# Redesigning a nanobody against the Stage 0 sporulation protein A homolog

The target was the Stage 0 sporulation protein A homolog: MKTVLIIEDNPTNAKLVRDILQLHGYNTLEATTAQLGITLAKEKRPDLIVMDIGLPGMDGLTATQLLKTDPVTAPIPILALTAYAMKGDAEKCFAAGCSAYLPKPISITGLLTQVKLLSGD

The starting nanobody, numbered sequentially along its chain, was: EVQLVESGGGVVQPGGSLRLSCAASGFTVRDHHMYWYRQAAGIERELIASISKRGRTHYVDSVKGRFTISRDNSENTMYLQMNSLRAEDTGLYYCAARVRSRSSPPGRYWGQGTLVTVSS

Folding the sequences together gives this model.
């Protein structure tokens, strides 16, 4: 069973991602801040991270860079969730080390497809 | 040193086929999760297909049923068989791998890309 760490401060978005993933057979861990998310990624070593880029405080791109510089967490694929629809936003995610991205609002089909592609479930 | 080199891109008519190759060095394709991405002009790079180290494959809907990912362990090469090609399949195709090796930093490695043009 694959474990997905969800790093998202908005409780509605977190619940949506959690409910979709749990219904489809994934274990989930949740963090409402980037710092807690980094701590959980190191301790629990999830199979995939779903990262909200627009986190308050430390943003998700910075958190992604930190995760990718630590050898313990660097192998963990990161799926970025972004409200940004501007040209170049996906390339910013890839440059920070994300493995893929999804725009908000989150589609059920989009989330499941990308999670399967990245986790190999 | 980990390297990925794509080849097999070219010009093809709609409805035609191409097979892309991703030759790997510095790790064994059989033991690693590998991916195909594409980037069309004016569009962001997208993840379109993957193969797990156990051989499970996944595809985005736009290519499912037309594209097939596979690998040949004796040639240490991953392939993307692309059938029933359409104009919207035109773009630069990249392979990538999530490598966990003692001789290389763990992480994701990218190829340089190979161009596919679908035009009449």
């Amino acid at each position: 069973m694959k474990t997905v760490l969800i790093i998202e401060d908005n409780p509605t978005n977190a619940k949506l991602v959690r409910d979709i993933l749990q219904l489809h057979g994934y274990n989930t861990l949740e963090a409402t801040t980037a710092q807690l998310g980094i701590t959980l990624a190191k301790e629990k070593r999830p199979d995939l991270i779903v990262m909200d880029i627009g986190l308050p405080g430390m943003d998700g791109l910075t958190a992604t860079q930190l995760l990718k510089t630590d050898p313990v967490t660097a192998p963990i694929p990161i799926l970025a969730l972004t409200a940004y629809a501007m040209k170049g936003d996906a390339e910013k995610c890839f440059a920070a080390g994300c493995s893929a991205y999804l725009p908000k609002p989150i589609s059920i089909t989009g989330l499941l497809t990308q999670v399967k592609l990245l986790s190999g479930d | 040193e980990v390297q990925l080199v794509e080849s097999g891109g070219g010009v093809v008519q709609p409805g035609g086929s191409l097979r892309l190759s991703c030759a790997a060095s510095g790790f064994t394709v059989r033991d690693h999760h590998m991916y195909w991405y594409r980037q069309a002009a004016g569009i962001e790079r997208e993840l379109i297909a993957s193969i797990s180290k156990r051989g499970r494959t996944h595809y985005v809907d736009s290519v499912k049923g037309r594209f097939t990912i596979s690998r040949d362990n004796s040639e240490n090469t991953m392939y993307l068989q692309m059938n029933s090609l359409r104009a919207e399949d035109t773009g630069l195709y990249y392979c990538a791998a999530r490598v966990r090796s003692r001789s290389s930093p763990p992480g994701r490695y990218w190829g340089q890309g190979t161009l596919v043009t679908v035009s009449s």

All structures, and the effect of each sequence change, came from computed predictions rather than measurements.

## 1. S52N and H58N

Against the target, the S52N/H58N variant was predicted to be a better binder than the starting design. Both positions sit in the nanobody's CDR2 loop. S52 had only rested against target G120, whereas N52 also hydrogen bonded to its backbone. N58 kept histidine's bond to the backbone of target D121, added one to the K116 backbone, and still lay against K116 and L117, though no longer against G120 and D121. In CDR1, Y35 gained a bond to the backbone of target L118.

Asparagine's amide can both donate and accept hydrogen bonds, which probably suited the exposed backbone where the target's last helix ends. Neither replacement could be credited alone, and both went forward as the current lead.

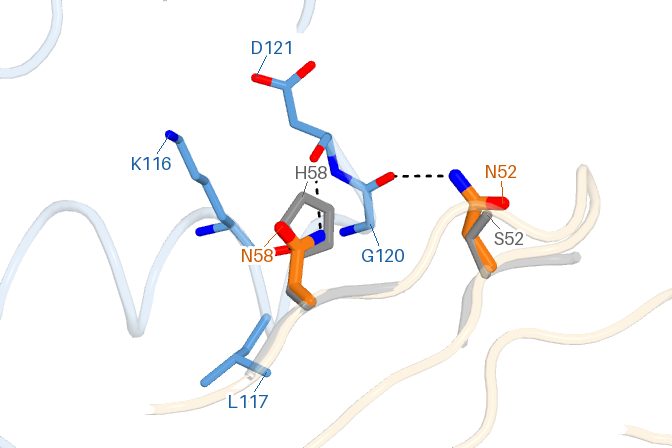
S52N and H58N, with old side chains in gray, new ones in orange, and target K116, L117, G120 and D121 in blue. Throughout, dashed lines are the polar contacts of just the one model drawn; the text goes by what most predictions agree on, which may be fewer bonds.

## 2. S50Y

The predicted change in binding for S50Y was a large decrease. In CDR2, S50 had sat against target L117 and hydrogen bonded to its backbone. The tyrosine variant could not be placed reliably on the target, so there were no new contacts to inspect. Most likely the ring was too large for a space that serine fitted closely.

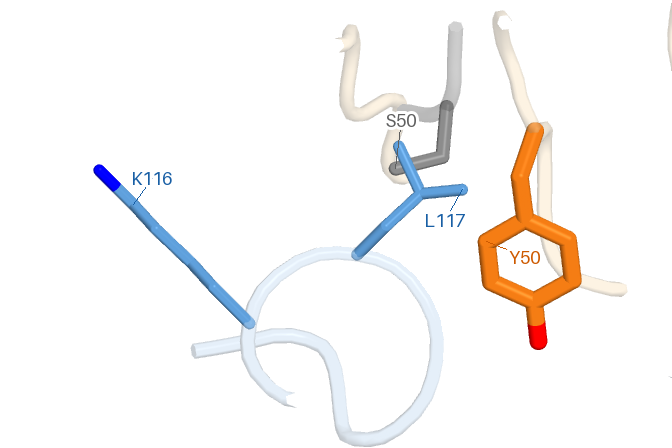
S50Y beside target K116 and L117.

## 3. H33Y and R100I

Bottom line on H33Y with R100I: predicted binding was essentially unaffected. In CDR1, H33 had only grazed target S119. Y33 lay against S119 and G120 and hydrogen bonded to target K2 and the S119 backbone. In CDR3, I100 contacted target P75 as arginine had. The added contacts brought no net benefit, though opposing effects of the replacements could not be excluded. Neither was kept.

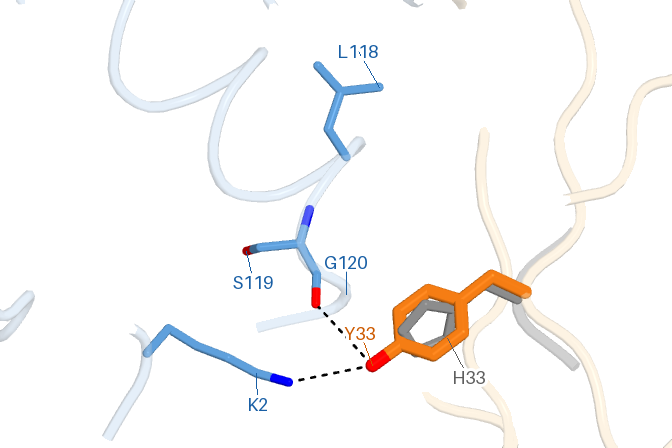
H33Y with target K2, L118, S119 and G120.

## 4. H33T

The H33T variant was modelled as a worse binder than the current lead. Threonine exchanged the faint contact with target S119 for packing and a hydrogen bond with D121, while nanobody Y35 lost its bond to the backbone of target L118. The short, branched side chain may have shifted how CDR1 sat, at a cost that its own new bond did not repay.

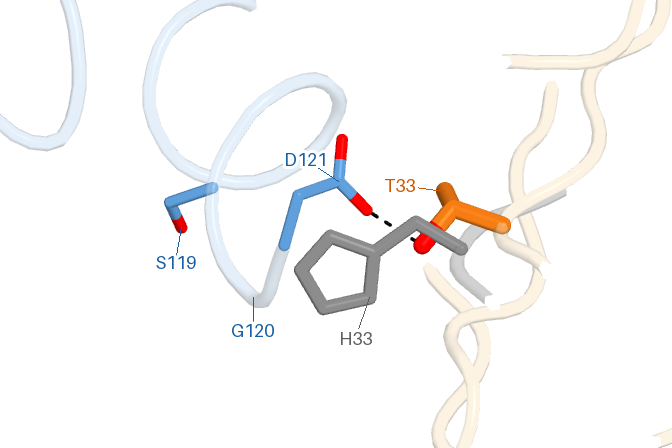
H33T near target S119, G120 and D121.

## 5. N52T

For N52T, the computed change in binding was a decrease. Threonine touched target G120 and D121 but lacked asparagine's hydrogen bond to the G120 backbone. Other bonds to the target backbone went too: those from nanobody N58 to K116 and D121, and from nanobody R98 to P75. Like the original serine, threonine offers a hydroxyl on a short side chain, so the amide's longer reach may have been what this position needed.

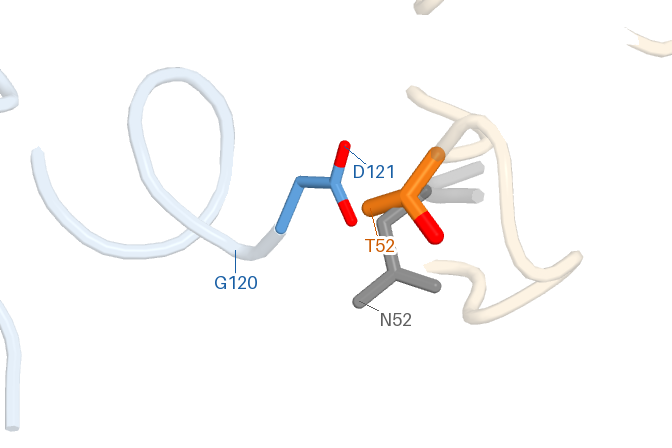
N52T alongside target G120 and D121.

## 6. G107T

The upshot of G107T was poorer predicted binding. This CDR3 glycine had brushed target A74 and P75, and threonine made no consistent contact. The losses lay elsewhere: nanobody R100 came away from target P75, R108 stopped packing against target S99, and Y35 lost its bond to the target L118 backbone. Glycine allows backbone angles that threonine disfavors, so it probably helped the loop position its neighbors.

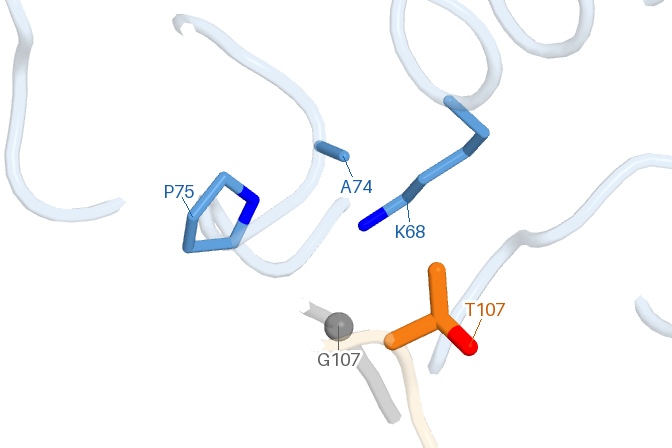
G107T with target K68, A74 and P75.

## 7. Y59P and R98G

The Y59P/R98G variant was expected to bind the target less well than the current lead. In CDR2, Y59 had lightly touched target T113 and L117, while proline held no lasting contact. In CDR3, R98 had lain against target P75 and P77 and bonded to the P75 backbone, whereas glycine scarcely reached P75.

Nanobody H33 gained backbone bonds to target L118 and G120, but Y37 left target F94 and N58 lost its bond to target K116. Removing the arginine side chain, constraining the backbone with proline, or both could have been responsible.

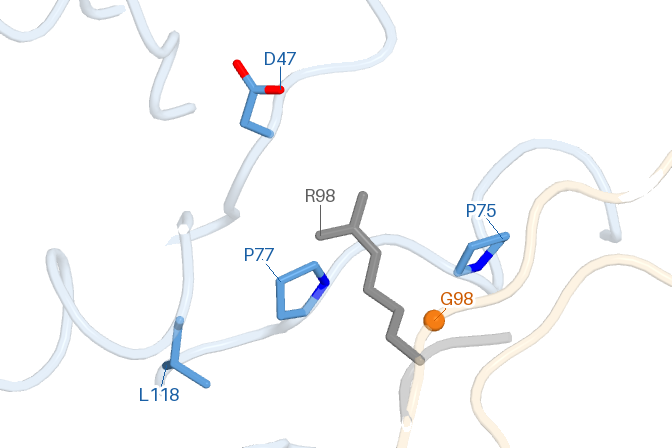
R98G among target D47, P75, P77 and L118.

## 8. R100H

The predicted change in binding for R100H was negligible. Arginine had rested on target P75, and histidine only skimmed it. That suggested that neither close packing nor a firm positive charge mattered much at this CDR3 position. The current lead kept R100.

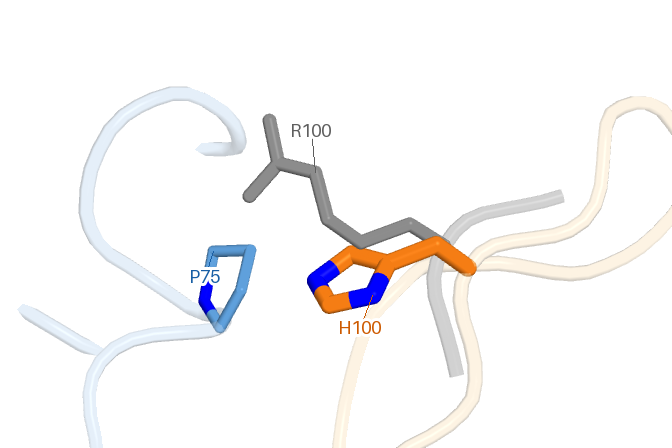
R100H next to target P75.

## 9. Y35I and R98K

Bottom line on Y35I with R98K: much poorer predicted binding. Nanobody Y35 had packed against target L118 and bonded to its backbone, and R98 had done the same at target P75 while also covering P77. No dependable arrangement of the new complex emerged. Isoleucine lacks tyrosine's reach and hydroxyl, and lysine lacks arginine's broad guanidinium group, but this variant alone could not separate those losses.

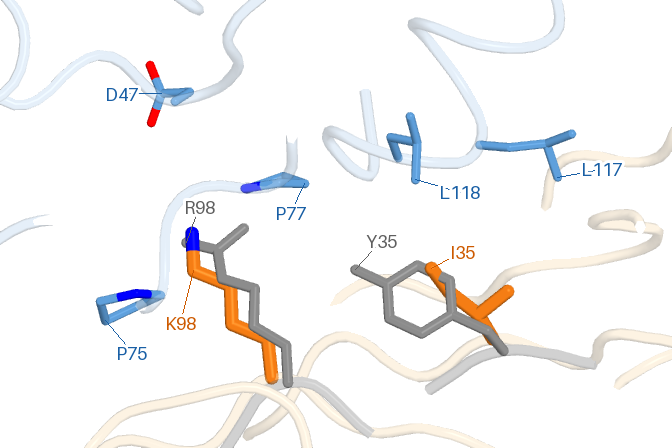
Y35I and R98K with target D47, P75, P77, L117 and L118.

## 10. R98K

The R98K variant was predicted to be about as good a binder as the current lead. Lysine stayed against target P75 but gave up the backbone bond and the P77 contact. The backbone of nanobody L47 gained a bond to target Q114, while P106 left target P71 and Y35 lost its bond to target L118.

This pointed to Y35I, alone or in combination with lysine, as the likely cause of the previous large drop. Since Y35's hydrogen bond vanished here without a net penalty, its ring may have mattered more than its hydroxyl. R98K was not carried forward.

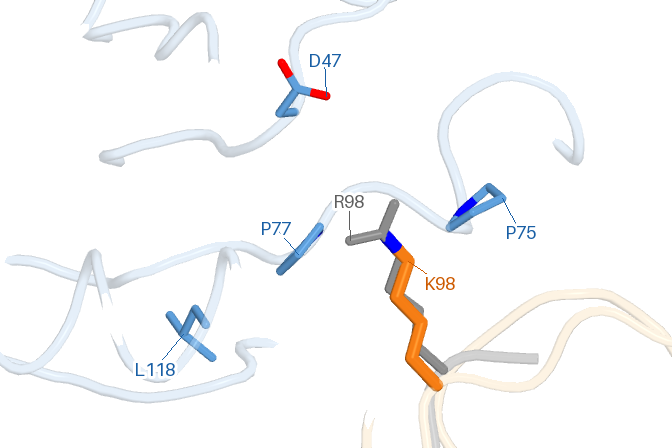
R98K near target D47, P75, P77 and L118.

## 11. R108F

For R108F, the computed change in binding was a large increase. This CDR3 arginine had touched and hydrogen bonded to target S99. Phenylalanine gave up the bond, kept the packing and also reached target P77. Nanobody R98 gained a bond to the backbone of target D47, framework Y37 shifted its packing from target F94 to S99, and N58 lost its bond to target K116.

Aromatic rings stack well against proline, and burying one avoids the cost of stripping water from a charge. That plausibly outweighed the lost hydrogen bonds. R108F joined S52N and H58N in the current lead.

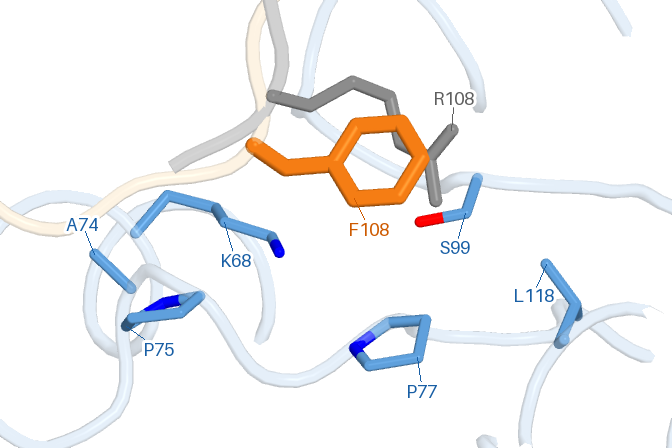
R108F with target K68, A74, P75, P77, S99 and L118.

## 12. R100F

In short, R100F left predicted binding about where it was. Phenylalanine lay against target P75 just as arginine had, and was not kept. An aromatic ring beside a proline was therefore no guarantee of improvement, perhaps because this one, unlike F108, found no new partner.

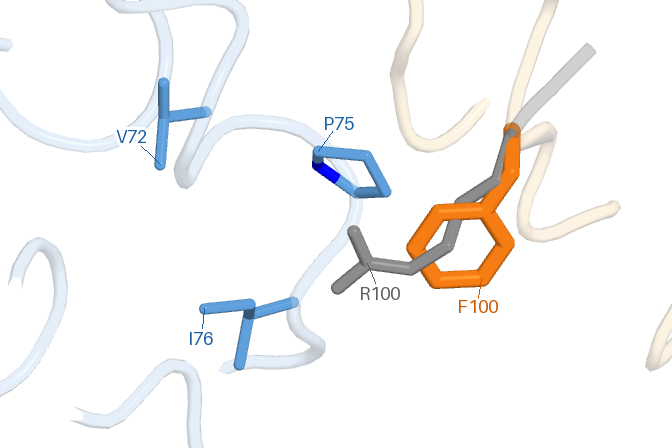
R100F beside target V72, P75 and I76.

## 13. Y59L

The Y59L variant was modelled as roughly equal to the current lead in binding. Tyrosine and leucine each made only glancing contact with target L117, so this CDR2 position seemed peripheral and did not need a ring. That did not clear the earlier proline, which also alters the backbone. Y59 stayed.

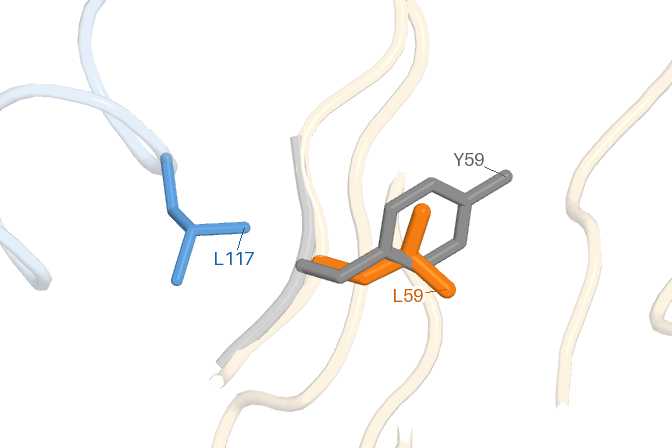
Y59L near target L117.

## 14. N58E

The expected change in binding for N58E was a decrease. Glutamate still lay against target K116 and L117 but lost the hydrogen bond to the D121 backbone, and it formed no salt bridge with K116. Histidine and asparagine had each made that backbone bond, and each can donate a hydrogen, which charged glutamate cannot. Repulsion from the acidic D121 may have added to the cost.

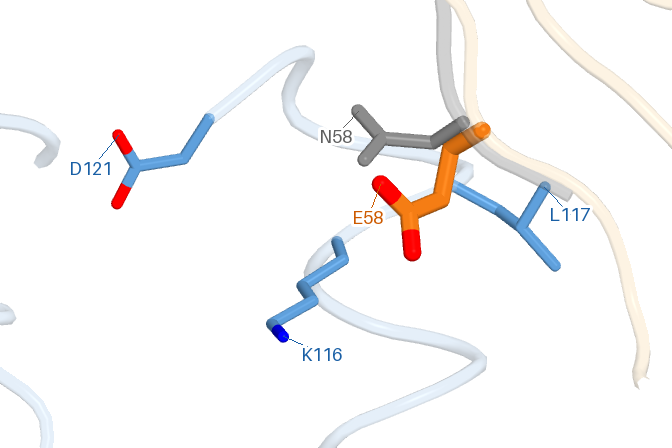
N58E with target K116, L117 and D121.

## 15. R100K

Bottom line on R100K: no appreciable effect on predicted binding. Lysine preserved the positive charge and the contact with target P75, and was not adopted. Together with the other replacements here, it suggested a tolerant position at the rim of the interface.

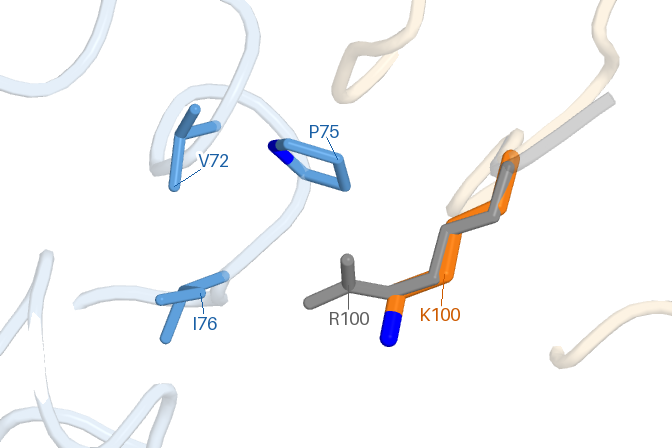
R100K alongside target V72, P75 and I76.

## 16. R98L and F108Q

Against the target, the R98L/F108Q variant was predicted to be a worse binder than the current lead. L98 kept the packing against target P75 and P77 but could not bond to the D47 and P75 backbones. Q108 touched and bonded to target S99 but lost P77, much like the original arginine. Nanobody V60 gained contact with target T113, and N52 stopped packing against target G120.

The result fitted a preference for a ring at position 108, although the lost bonds at position 98 could also have explained it.

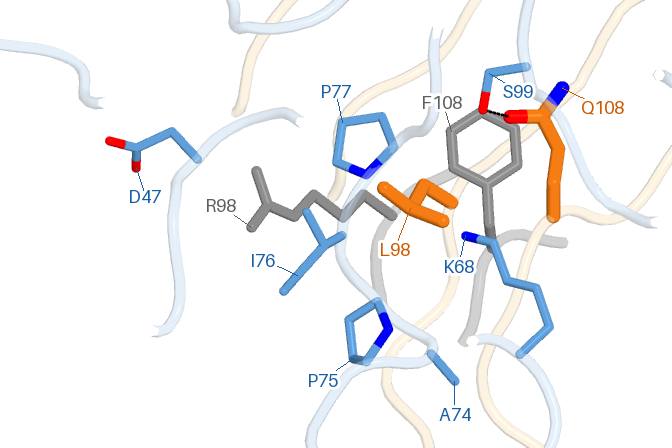
R98L and F108Q with target residues including D47, P75, P77 and S99.

## The final design and what the predictions favored

The best design was variant 11, carrying S52N, H58N and R108F. It was predicted to bind far better than the starting nanobody, with a confidently modelled interface.

Its sequence was: EVQLVESGGGVVQPGGSLRLSCAASGFTVRDHHMYWYRQAAGIERELIASINKRGRTNYVDSVKGRFTISRDNSENTMYLQMNSLRAEDTGLYYCAARVRSRSSPPGFYWGQGTLVTVSS

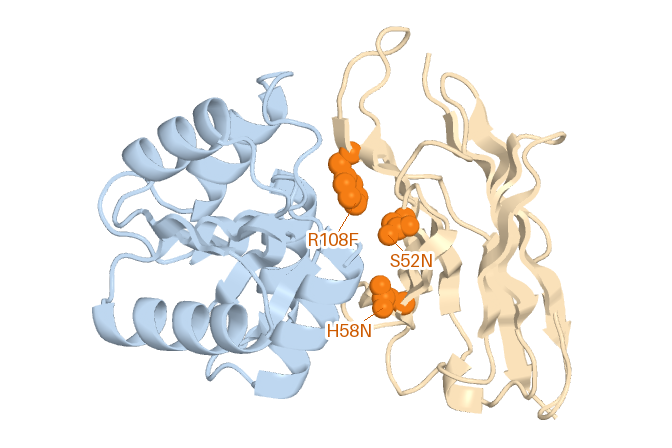
The whole final complex, with the target in pale blue, the nanobody in pale orange, and side chains that differ from the start as orange spheres.

Along the target's K116 to D121 stretch, the predictions favored compact polar side chains able to bond to backbone: serine at nanobody position 50 and asparagines at 52 and 58. Beside them, Y35 against target L118 appeared worth preserving.

Around target P75, P77 and S99, they favored an aromatic ring at nanobody position 108, a flexible glycine at 107, and a long basic side chain at 98, where lysine matched arginine before F108 was introduced. The framework completed the interface, with Y37 on target S99, E44 on A90 and Y101, R45 and W110 on F94, and L47 on L117 and L118. These framework residues were never varied, so their preferences remained unknown.

Nanobody position 100 tolerated varied chemistry and position 59 accepted leucine, without gain in either case. The predictions argued against bulk at 50, a negative charge at 58, threonine at 33, 52 or 107, and probably loss of the ring at 35. Glycine or leucine at 98, proline at 59 and glutamine at 108 were also suspect, though each was tried only alongside another replacement.